# A nanobody on the sheet and loops of Immunity protein 10

The surface this nanobody covers on Immunity protein 10, from Pseudomonas, is a set of neighbouring beta strands edged by loops. Hydrophobic and aromatic side chains lie there among several acidic ones. All structures here are computed, and every effect on binding comes from a model's assessment of the interface, with nothing measured.

Target sequence: MDNKFTAICFNSSREEDALIVGFADSHDEPSEFIILQRSDEIDDQDEDLGQDTYYVEVGSPGVAGYGGLKKVEIFVDKVVFSFVEAYGWVQSLNSVQVNISSSVVESEEIFLALNDVFMGEVTLLRY

Starting nanobody: QVQLVESGGGLVRPGGSLRLSCAASGSTVILSLMGWYRQAPGKQRELVARITVGGQPSYADSVKGRFTISRDNAKNAVYLQMNSLKPEDTAVYYCNAVTFEDEPTFYWGQGTQVTVSS

The predicted pose of the binder on its target:
């Protein structure tokens, strides 16, 4: 399954002990979105449970979990999230393409935010 | 400015039910995405359920079929009906809201304790 939507908003913020990055198709009534998170504080239990990595939530088809991204490609007017085939929580989702105008956010800002979330764990390419 | 207040937590036996409520104050706008996270001692906060302003829900695999999220847009409130509770559901449950307006922000409540124990 390959999902595609147009985002009109982008958010990168630090809430308490977590970095949160989000793309959404609406300011007021989002129906399509992708949210990525990474906790700043990781304890020994988190490492034992495989929760010492980034977390992803995809609004359609409505799935979420830790890890699962193969690569992310950042273009001037879109970002493509490619998932590991048959990864647990990902199920049949192959990719999410987020069309987003440079008038909403510059590709460099997207790169910096995602780089902080992924911390080198996901192939992150900028074109 | 926006404050989220949870209620409805408590102690319940395995197999029991609880209904969590969360109300937003200090906002005249309907919050975009609302949801519930939970955090057990020594664990990271994890997403339990999310609901869009249009009412489309999503759930963590561990709670599908047992939990139901709903919202009342007129009250800026979100609810979590938790059925068939298990000891593994023991955690502090946090209300969350996300908005993507001019100052995109993630809002968190103070949490409400849910304890499932025989």

Numbering runs sequentially along each chain and follows no antibody scheme. In the starting model, the binder's CDR3 loop lies across the strands, CDR1 meets the target's His27 to Phe33 stretch, and CDR2 reaches the target's Glu29 and Glu57. Mutations are always in the binder. Each variant is built on, and compared with, the reference: the best design so far.

## CDR3 and the central strands

Changing phenylalanine 100 to tryptophan gives a poorer predicted binder. The phenylalanine rests on the target's Cys9, Gly22 and Ala24, while its backbone hydrogen bonds to His27. Such small residues leave room for a ring, but the larger indole may not fit with the loop as it stands, and the model finds no reliable placement for the variant.

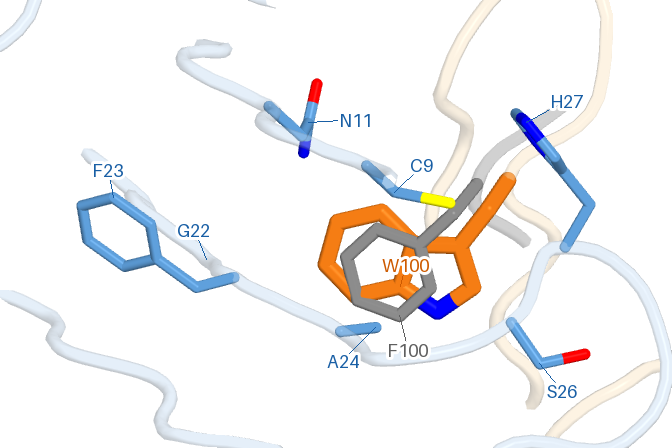
Phenylalanine 100 to tryptophan near the target's Cys9, Gly22 and Ala24, with the old side chain gray, the new one orange and target residues blue. Throughout, dashed lines are the polar contacts of just the one model drawn; the discussion ignores those that don't recur across predictions.

With serine 58 to leucine, phenylalanine 100 to isoleucine and phenylalanine 106 to asparagine, the modelled interaction gets much weaker. Binder Ser58 only grazes the target's Gly62, but Phe106 lies against the target's Glu15, Ile20 and Ile35. No dependable pose emerges, plausibly because two aromatic rings leave a largely hydrophobic surface at once.

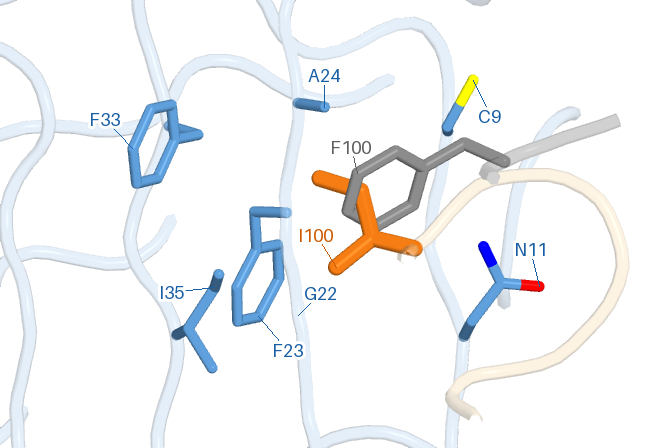
Phenylalanine 100 to isoleucine, shown with the target's Cys9, Gly22, Ala24 and Ile35.

The combination of serine 58 to proline, phenylalanine 100 to leucine and proline 104 to alanine ranks lower. Leucine lacks the flat face that Phe100 presents to the strands, and alanine offers less than Pro104 to the target's Asn11. Either could matter, as could a proline constraining CDR2, but the binding mode is too uncertain to tell.

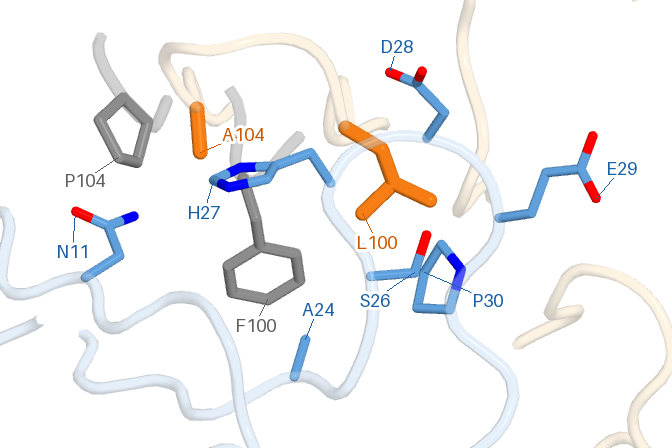
Phenylalanine 100 to leucine and proline 104 to alanine, laid onto the reference pose near the target's Asn11, Ala24 and His27.

## The acidic loop and the strands beside it

Predicted affinity is higher with valine 53 to phenylalanine and glutamate 103 to alanine. In CDR2, Phe53 leans on the target's Glu29, as the valine did. Glu103 had no steady partner, and Ala103 just brushes the target's Asn11, while binder Ile30 gains a contact with the target's Asp28. A broader side chain at 53 or one less negative charge near an acidic surface could each be responsible. Both mutations enter the reference.

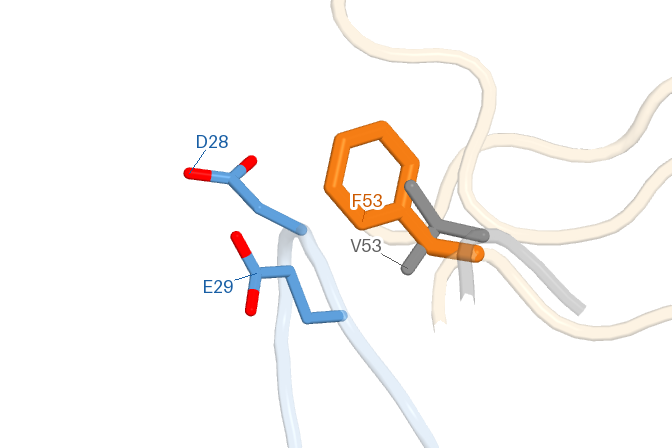
Valine 53 to phenylalanine beside the target's Asp28 and Glu29.

Proline 104 to leucine, on its own, is expected to hurt badly. In this reference the proline sits against the target's Asn11, Ser12 and Ser13, with a backbone hydrogen bond to Ser13. The variant has no convincing pose, which suggests that this version of CDR3 relies on the shape proline imposes.

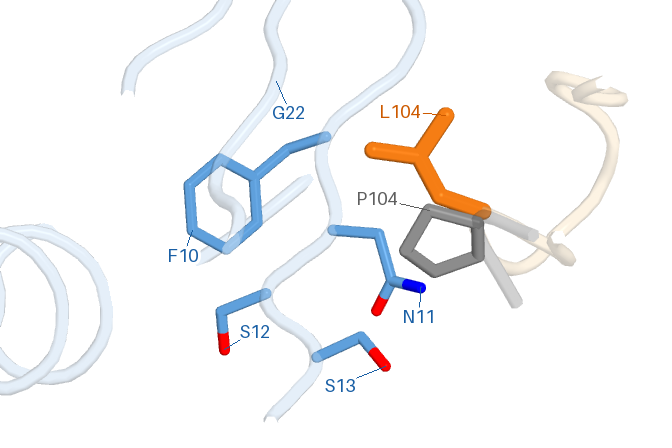
Proline 104 to leucine, with the target's Asn11, Ser12 and Ser13.

A variant carrying threonine 52 to leucine, phenylalanine 100 to tryptophan and phenylalanine 106 to tyrosine ranks far lower. Binder Thr52 only skims the target's Pro30 and Phe33, whereas the two phenylalanines cover the strands and both touch the target's Ile35. Enlarging both rings may crowd this arrangement, although the model cannot place the variant well enough to show it.

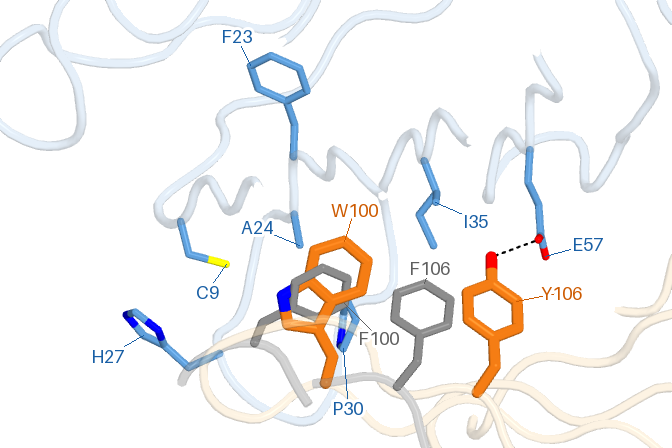
Phenylalanine 100 to tryptophan and phenylalanine 106 to tyrosine, near the target's Cys9, Ala24, Ile35 and Glu57.

The modelled interaction is also much weaker after isoleucine 30 to leucine, leucine 33 to alanine and phenylalanine 53 to leucine. The original residues all meet one stretch of the target: Ile30 at Asp28, Leu33 at Pro30 and Phe33, and Phe53 at Glu29. Shrinking two of them probably thins the packing there, and no trustworthy pose remains.

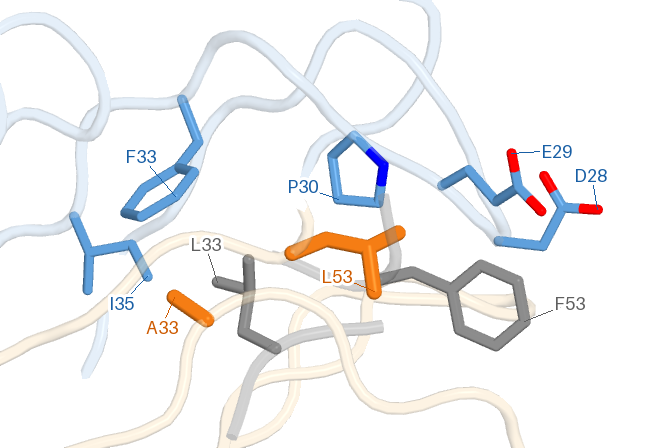
Phenylalanine 53 to leucine and leucine 33 to alanine, with the target's Glu29, Pro30 and Phe33.

Pairing threonine 52 to glutamate with proline 104 to tyrosine produces a far poorer predicted binder. The first mutation brings negative charge near an already acidic loop, and the second puts a bulky ring where proline fitted against the target's Asn11 to Ser13. With the pose unresolved, either may contribute.

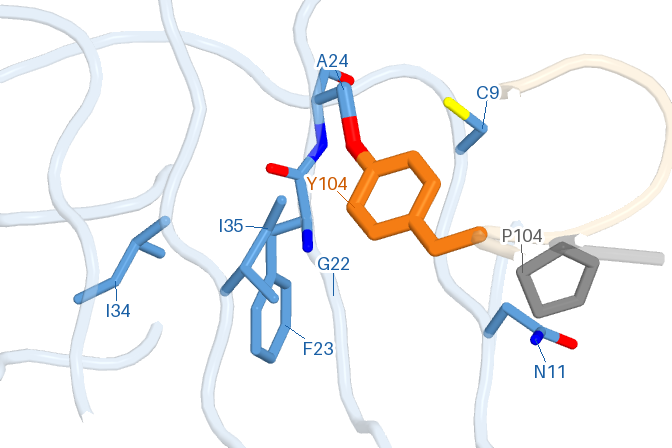
Proline 104 to tyrosine, shown with the target's Asn11, Gly22 and Ile35.

Phenylalanine 100 to tryptophan, now made alone on the updated reference, again ranks lower. The phenylalanine here reaches the target's Pro30 and Ile35 as well as Cys9, Gly22 and Ala24. The tryptophan variant still docks without confidence, so the mutations at 53 and 103 do not seem to make room for it.

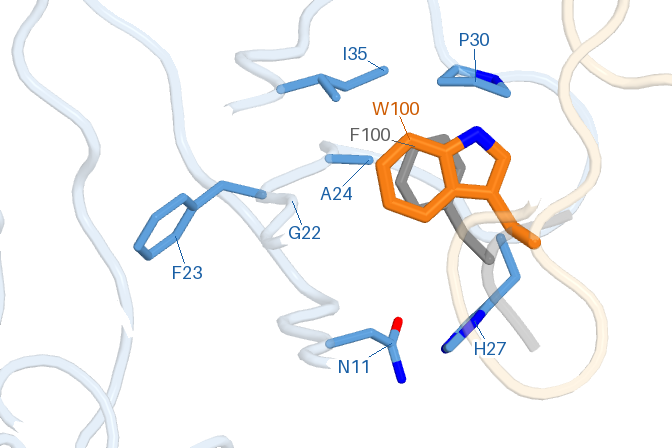
Phenylalanine 100 to tryptophan among the target's Gly22, Ala24, Pro30 and Ile35.

Predicted affinity falls sharply with serine 32 to alanine, arginine 50 to phenylalanine and serine 58 to glycine. In the reference, Ser32 hydrogen bonds to the backbone of the target's His27, Arg50 forms a salt bridge with Glu57, and Ser58 touches Gly62. The replacements can supply neither the hydroxyl nor the charge, a likely reason why no stable placement is found.

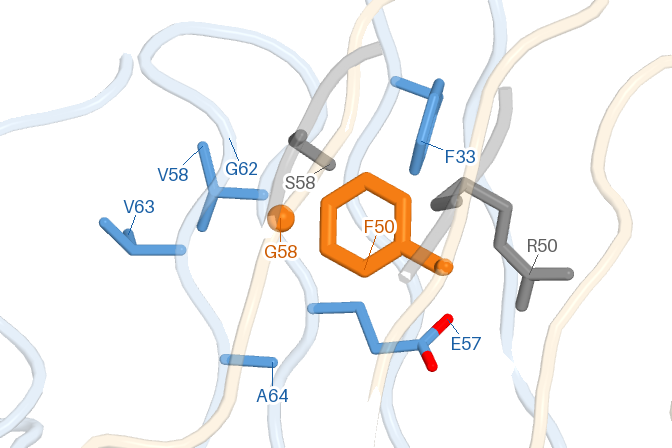
Arginine 50 to phenylalanine and serine 58 to glycine, near the target's Glu57 and Gly62.

## CDR3 from Glu15 to Glu57 of the target

Together, phenylalanine 100 to tryptophan, proline 104 to leucine and threonine 105 to arginine make the modelled interaction much stronger. Trp100 keeps the contacts with the target's Cys9, Gly22, Ala24 and Ile35 and spreads onto Asn11, Phe23 and His27, giving up Pro30 and the backbone bond to His27. Leu104 reaches the target's Ile20 and Val21, and its backbone hydrogen bonds to Asn11 and Ser13. Where Thr105 hardly met the target's Glu15, Arg105 forms a salt bridge with it. In the framework, binder Gln39 replaces Gln44 as the partner of the target's Gln51.

The tryptophan and the leucine each ranked lower alone on this same reference, so their value depends on context. The arginine may hold the loop where both can fit, or the two may accommodate each other; no variant tests the arginine alone. All three are carried forward.

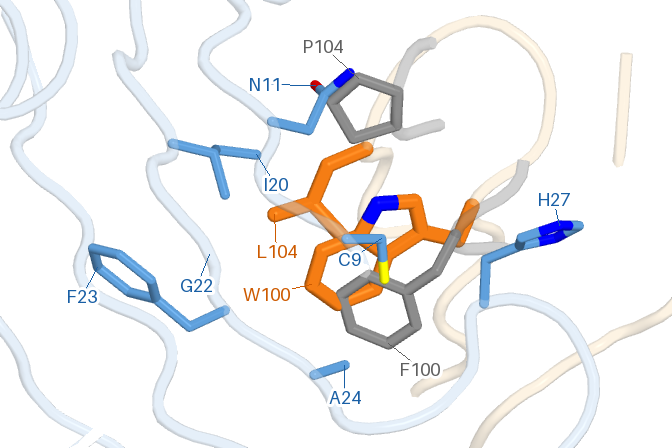
Phenylalanine 100 to tryptophan and proline 104 to leucine, with the target's Cys9, Asn11, Ile20, Gly22 and Phe23.

Arginine 50 to tyrosine with tryptophan 100 to leucine ranks far lower. This pair removes the salt bridge to the target's Glu57 and the broad ring lying across the strands. The model no longer settles on a pose, and the two losses cannot be weighed separately.

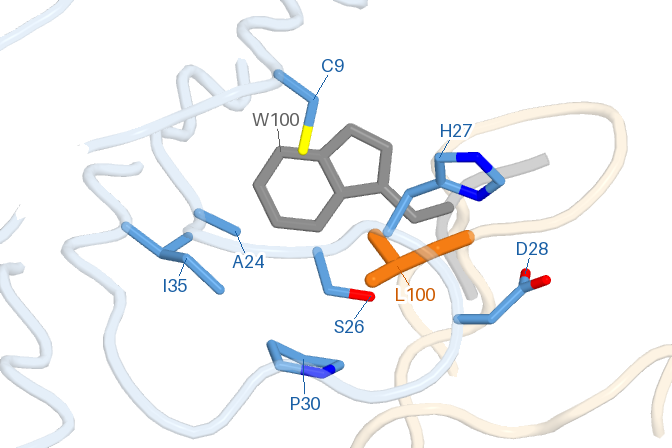
Tryptophan 100 to leucine, laid onto the reference pose near the target's Cys9, Ala24 and Ile35.

The single mutation phenylalanine 106 to tyrosine is expected to help. The ring stays against the target's Ile35 and Gln37, leaves Ile20, and now hydrogen bonds to Glu57. Binder Trp100 loses its contact with the target's His27. The added hydroxyl appears to suit a site where hydrophobic surface borders a carboxylate, and Tyr106 joins the reference.

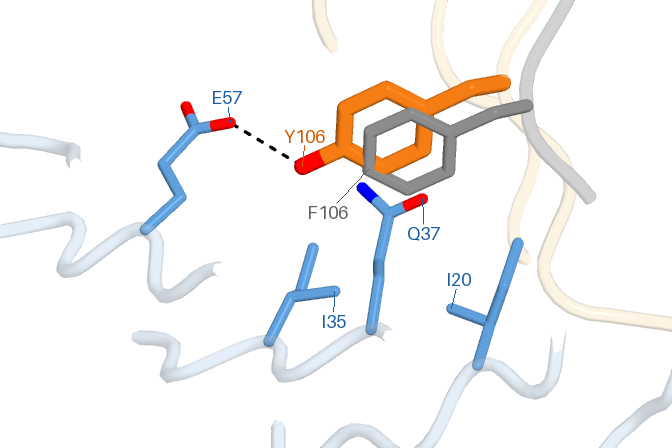
Phenylalanine 106 to tyrosine, with the target's Ile20, Ile35, Gln37 and Glu57.

## CDR1 and CDR2 around the target's Phe33

Leucine 33 to valine, serine 58 to arginine and alanine 103 to leucine yield a much poorer predicted binder. The shorter valine may fall short of the target's Phe33, on which Leu33 rests. Ser58 and Ala103 lie at the margins, near the target's Pro61 and Gly62 and its Asn11 and Ser13 respectively, so their slight contacts explain little. The variant's pose is uncertain.

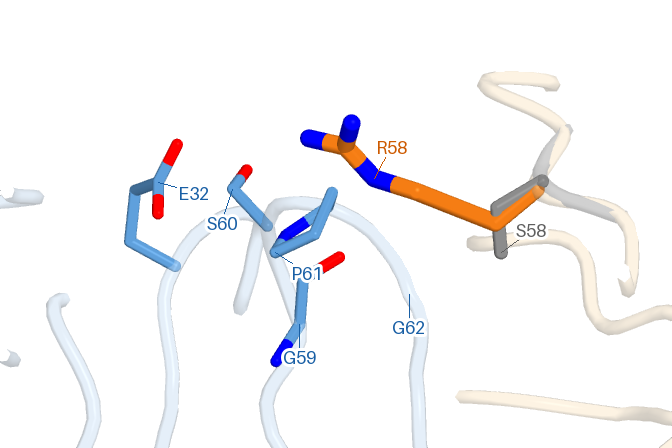
Serine 58 to arginine, laid onto the reference pose beside the target's Pro61 and Gly62.

Predicted affinity is far lower with serine 32 to arginine, phenylalanine 53 to leucine and leucine 104 to alanine. Ser32 now hydrogen bonds to the backbone of the target's Asp28, in a spot that may be too tight for arginine. The other mutations trim the side chains facing the target's Glu29 and its Ile20, Val21 and Ile35. No credible pose is available to separate these effects.

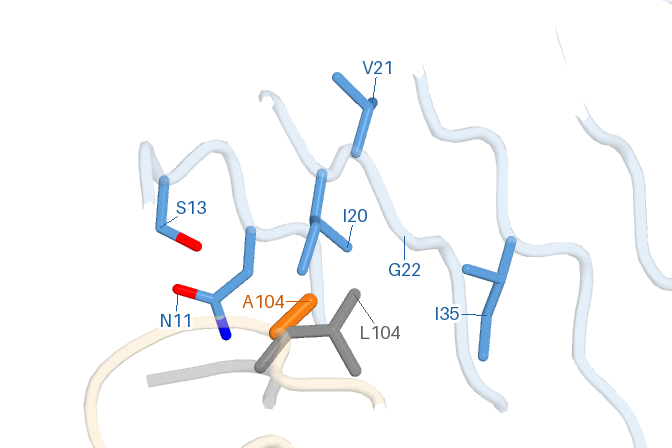
Leucine 104 to alanine, shown with the target's Asn11, Ile20, Val21 and Ile35.

Leucine 33 to tryptophan makes the modelled interaction much weaker. The indole touches the target's Pro30 and Ile35 in addition to Phe33, and binder Arg50 and Trp100 pick up contacts too. However, Ile30 leaves the target's Asp28, Leu47 leaves Glu57, and Leu104 loses its backbone bond to Ser13. The bulky ring seems to shift the whole binder, so added local contact need not improve a design.

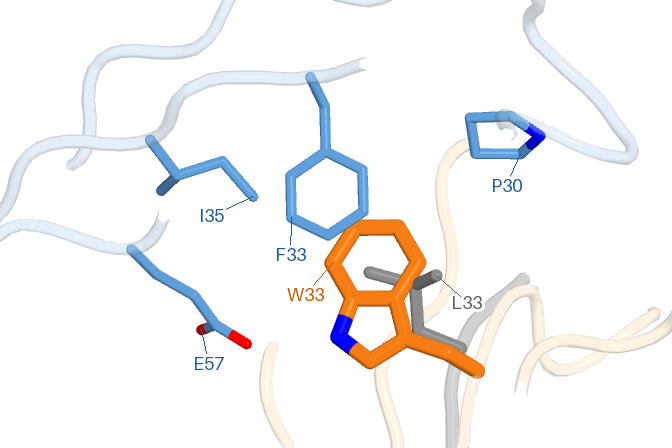
Leucine 33 to tryptophan, with the target's Pro30, Phe33 and Ile35.

A variant with threonine 52 to leucine, glutamine 56 to arginine and aspartate 102 to proline ranks higher. Leu52 packs against the target's Ser31, which threonine and Gln56 only grazed. Arg56 forms a salt bridge with the target's Glu32 and hydrogen bonds to the backbone of Ser31 and Gly59. Pro102, like the aspartate, scarcely touches the target's Asn11, but it removes a negative charge and may stiffen CDR3.

Elsewhere, binder Trp100 and Glu101 engage the target's His27, while Leu47 parts from Glu57, Tyr106 from Gln37, and Leu104 loses its backbone bond to Asn11. Arg56 offers the most evident chemical explanation, but none of the three mutations is isolated. All are kept.

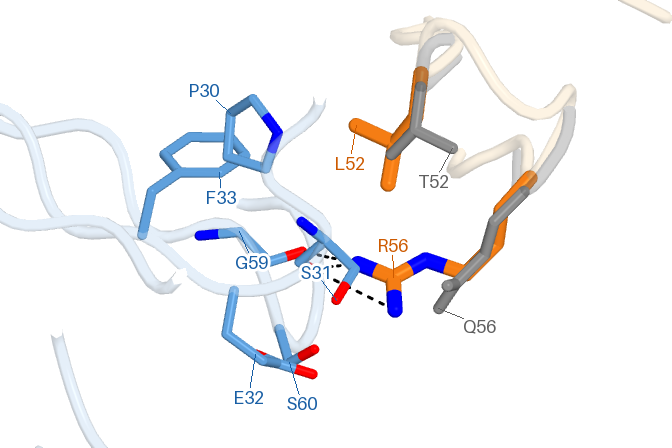
Glutamine 56 to arginine and threonine 52 to leucine, near the target's Ser31, Glu32 and Gly59.

## The whole interface

This last variant is the best overall, a far better predicted binder than the start, with a confidently modelled interface. It carries Leu52, Phe53, Arg56, Trp100, Pro102, Ala103, Leu104, Arg105 and Tyr106.

Final nanobody: QVQLVESGGGLVRPGGSLRLSCAASGSTVILSLMGWYRQAPGKQRELVARILFGGRPSYADSVKGRFTISRDNAKNAVYLQMNSLKPEDTAVYYCNAVTWEPALRYYWGQGTQVTVSS

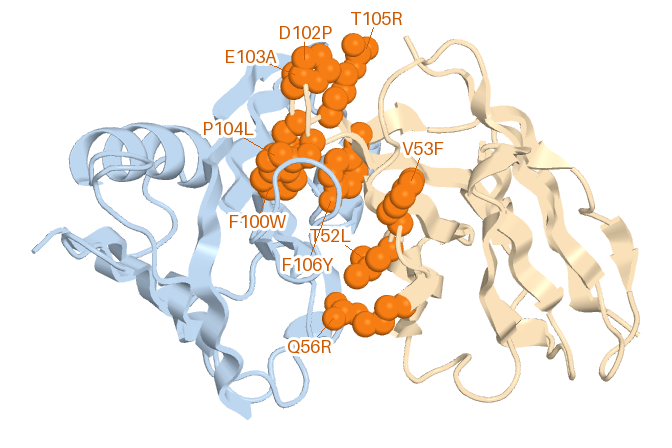
The final complex, with the target pale blue, the binder pale orange and side chains that differ from the start as orange spheres.

The predictions favor a hydrophobic CDR3 across the target's strands. Binder position 100 needs an aromatic ring over Cys9, Gly22 and Ala24, with tryptophan favored only once Leu104 and Arg105 accompany it. In that setting, leucine at 104 covers the target's Ile20 and Val21, and tyrosine at 106 bridges Ile35 and Glu57.

Around this core, the models favor arginines facing the target's acids: Arg50 at Glu57, Arg56 at Glu32, and Arg105 at Glu15 and Glu16. They also favor a small polar residue at binder position 32, leucine at 33, and nonpolar side chains at 52 and 53. The unchanged framework extends the interface to the target's Leu49, Gln51, Tyr55 and Tyr66.

Tryptophan at 33 is best avoided, as is swapping in Trp100 or Leu104 singly. Variants that shrink 33, put an aliphatic residue at 100 or remove Arg50 all rank lower too, though always alongside other mutations. On this surface, the predictions favor choosing the CDR3 residues as a set.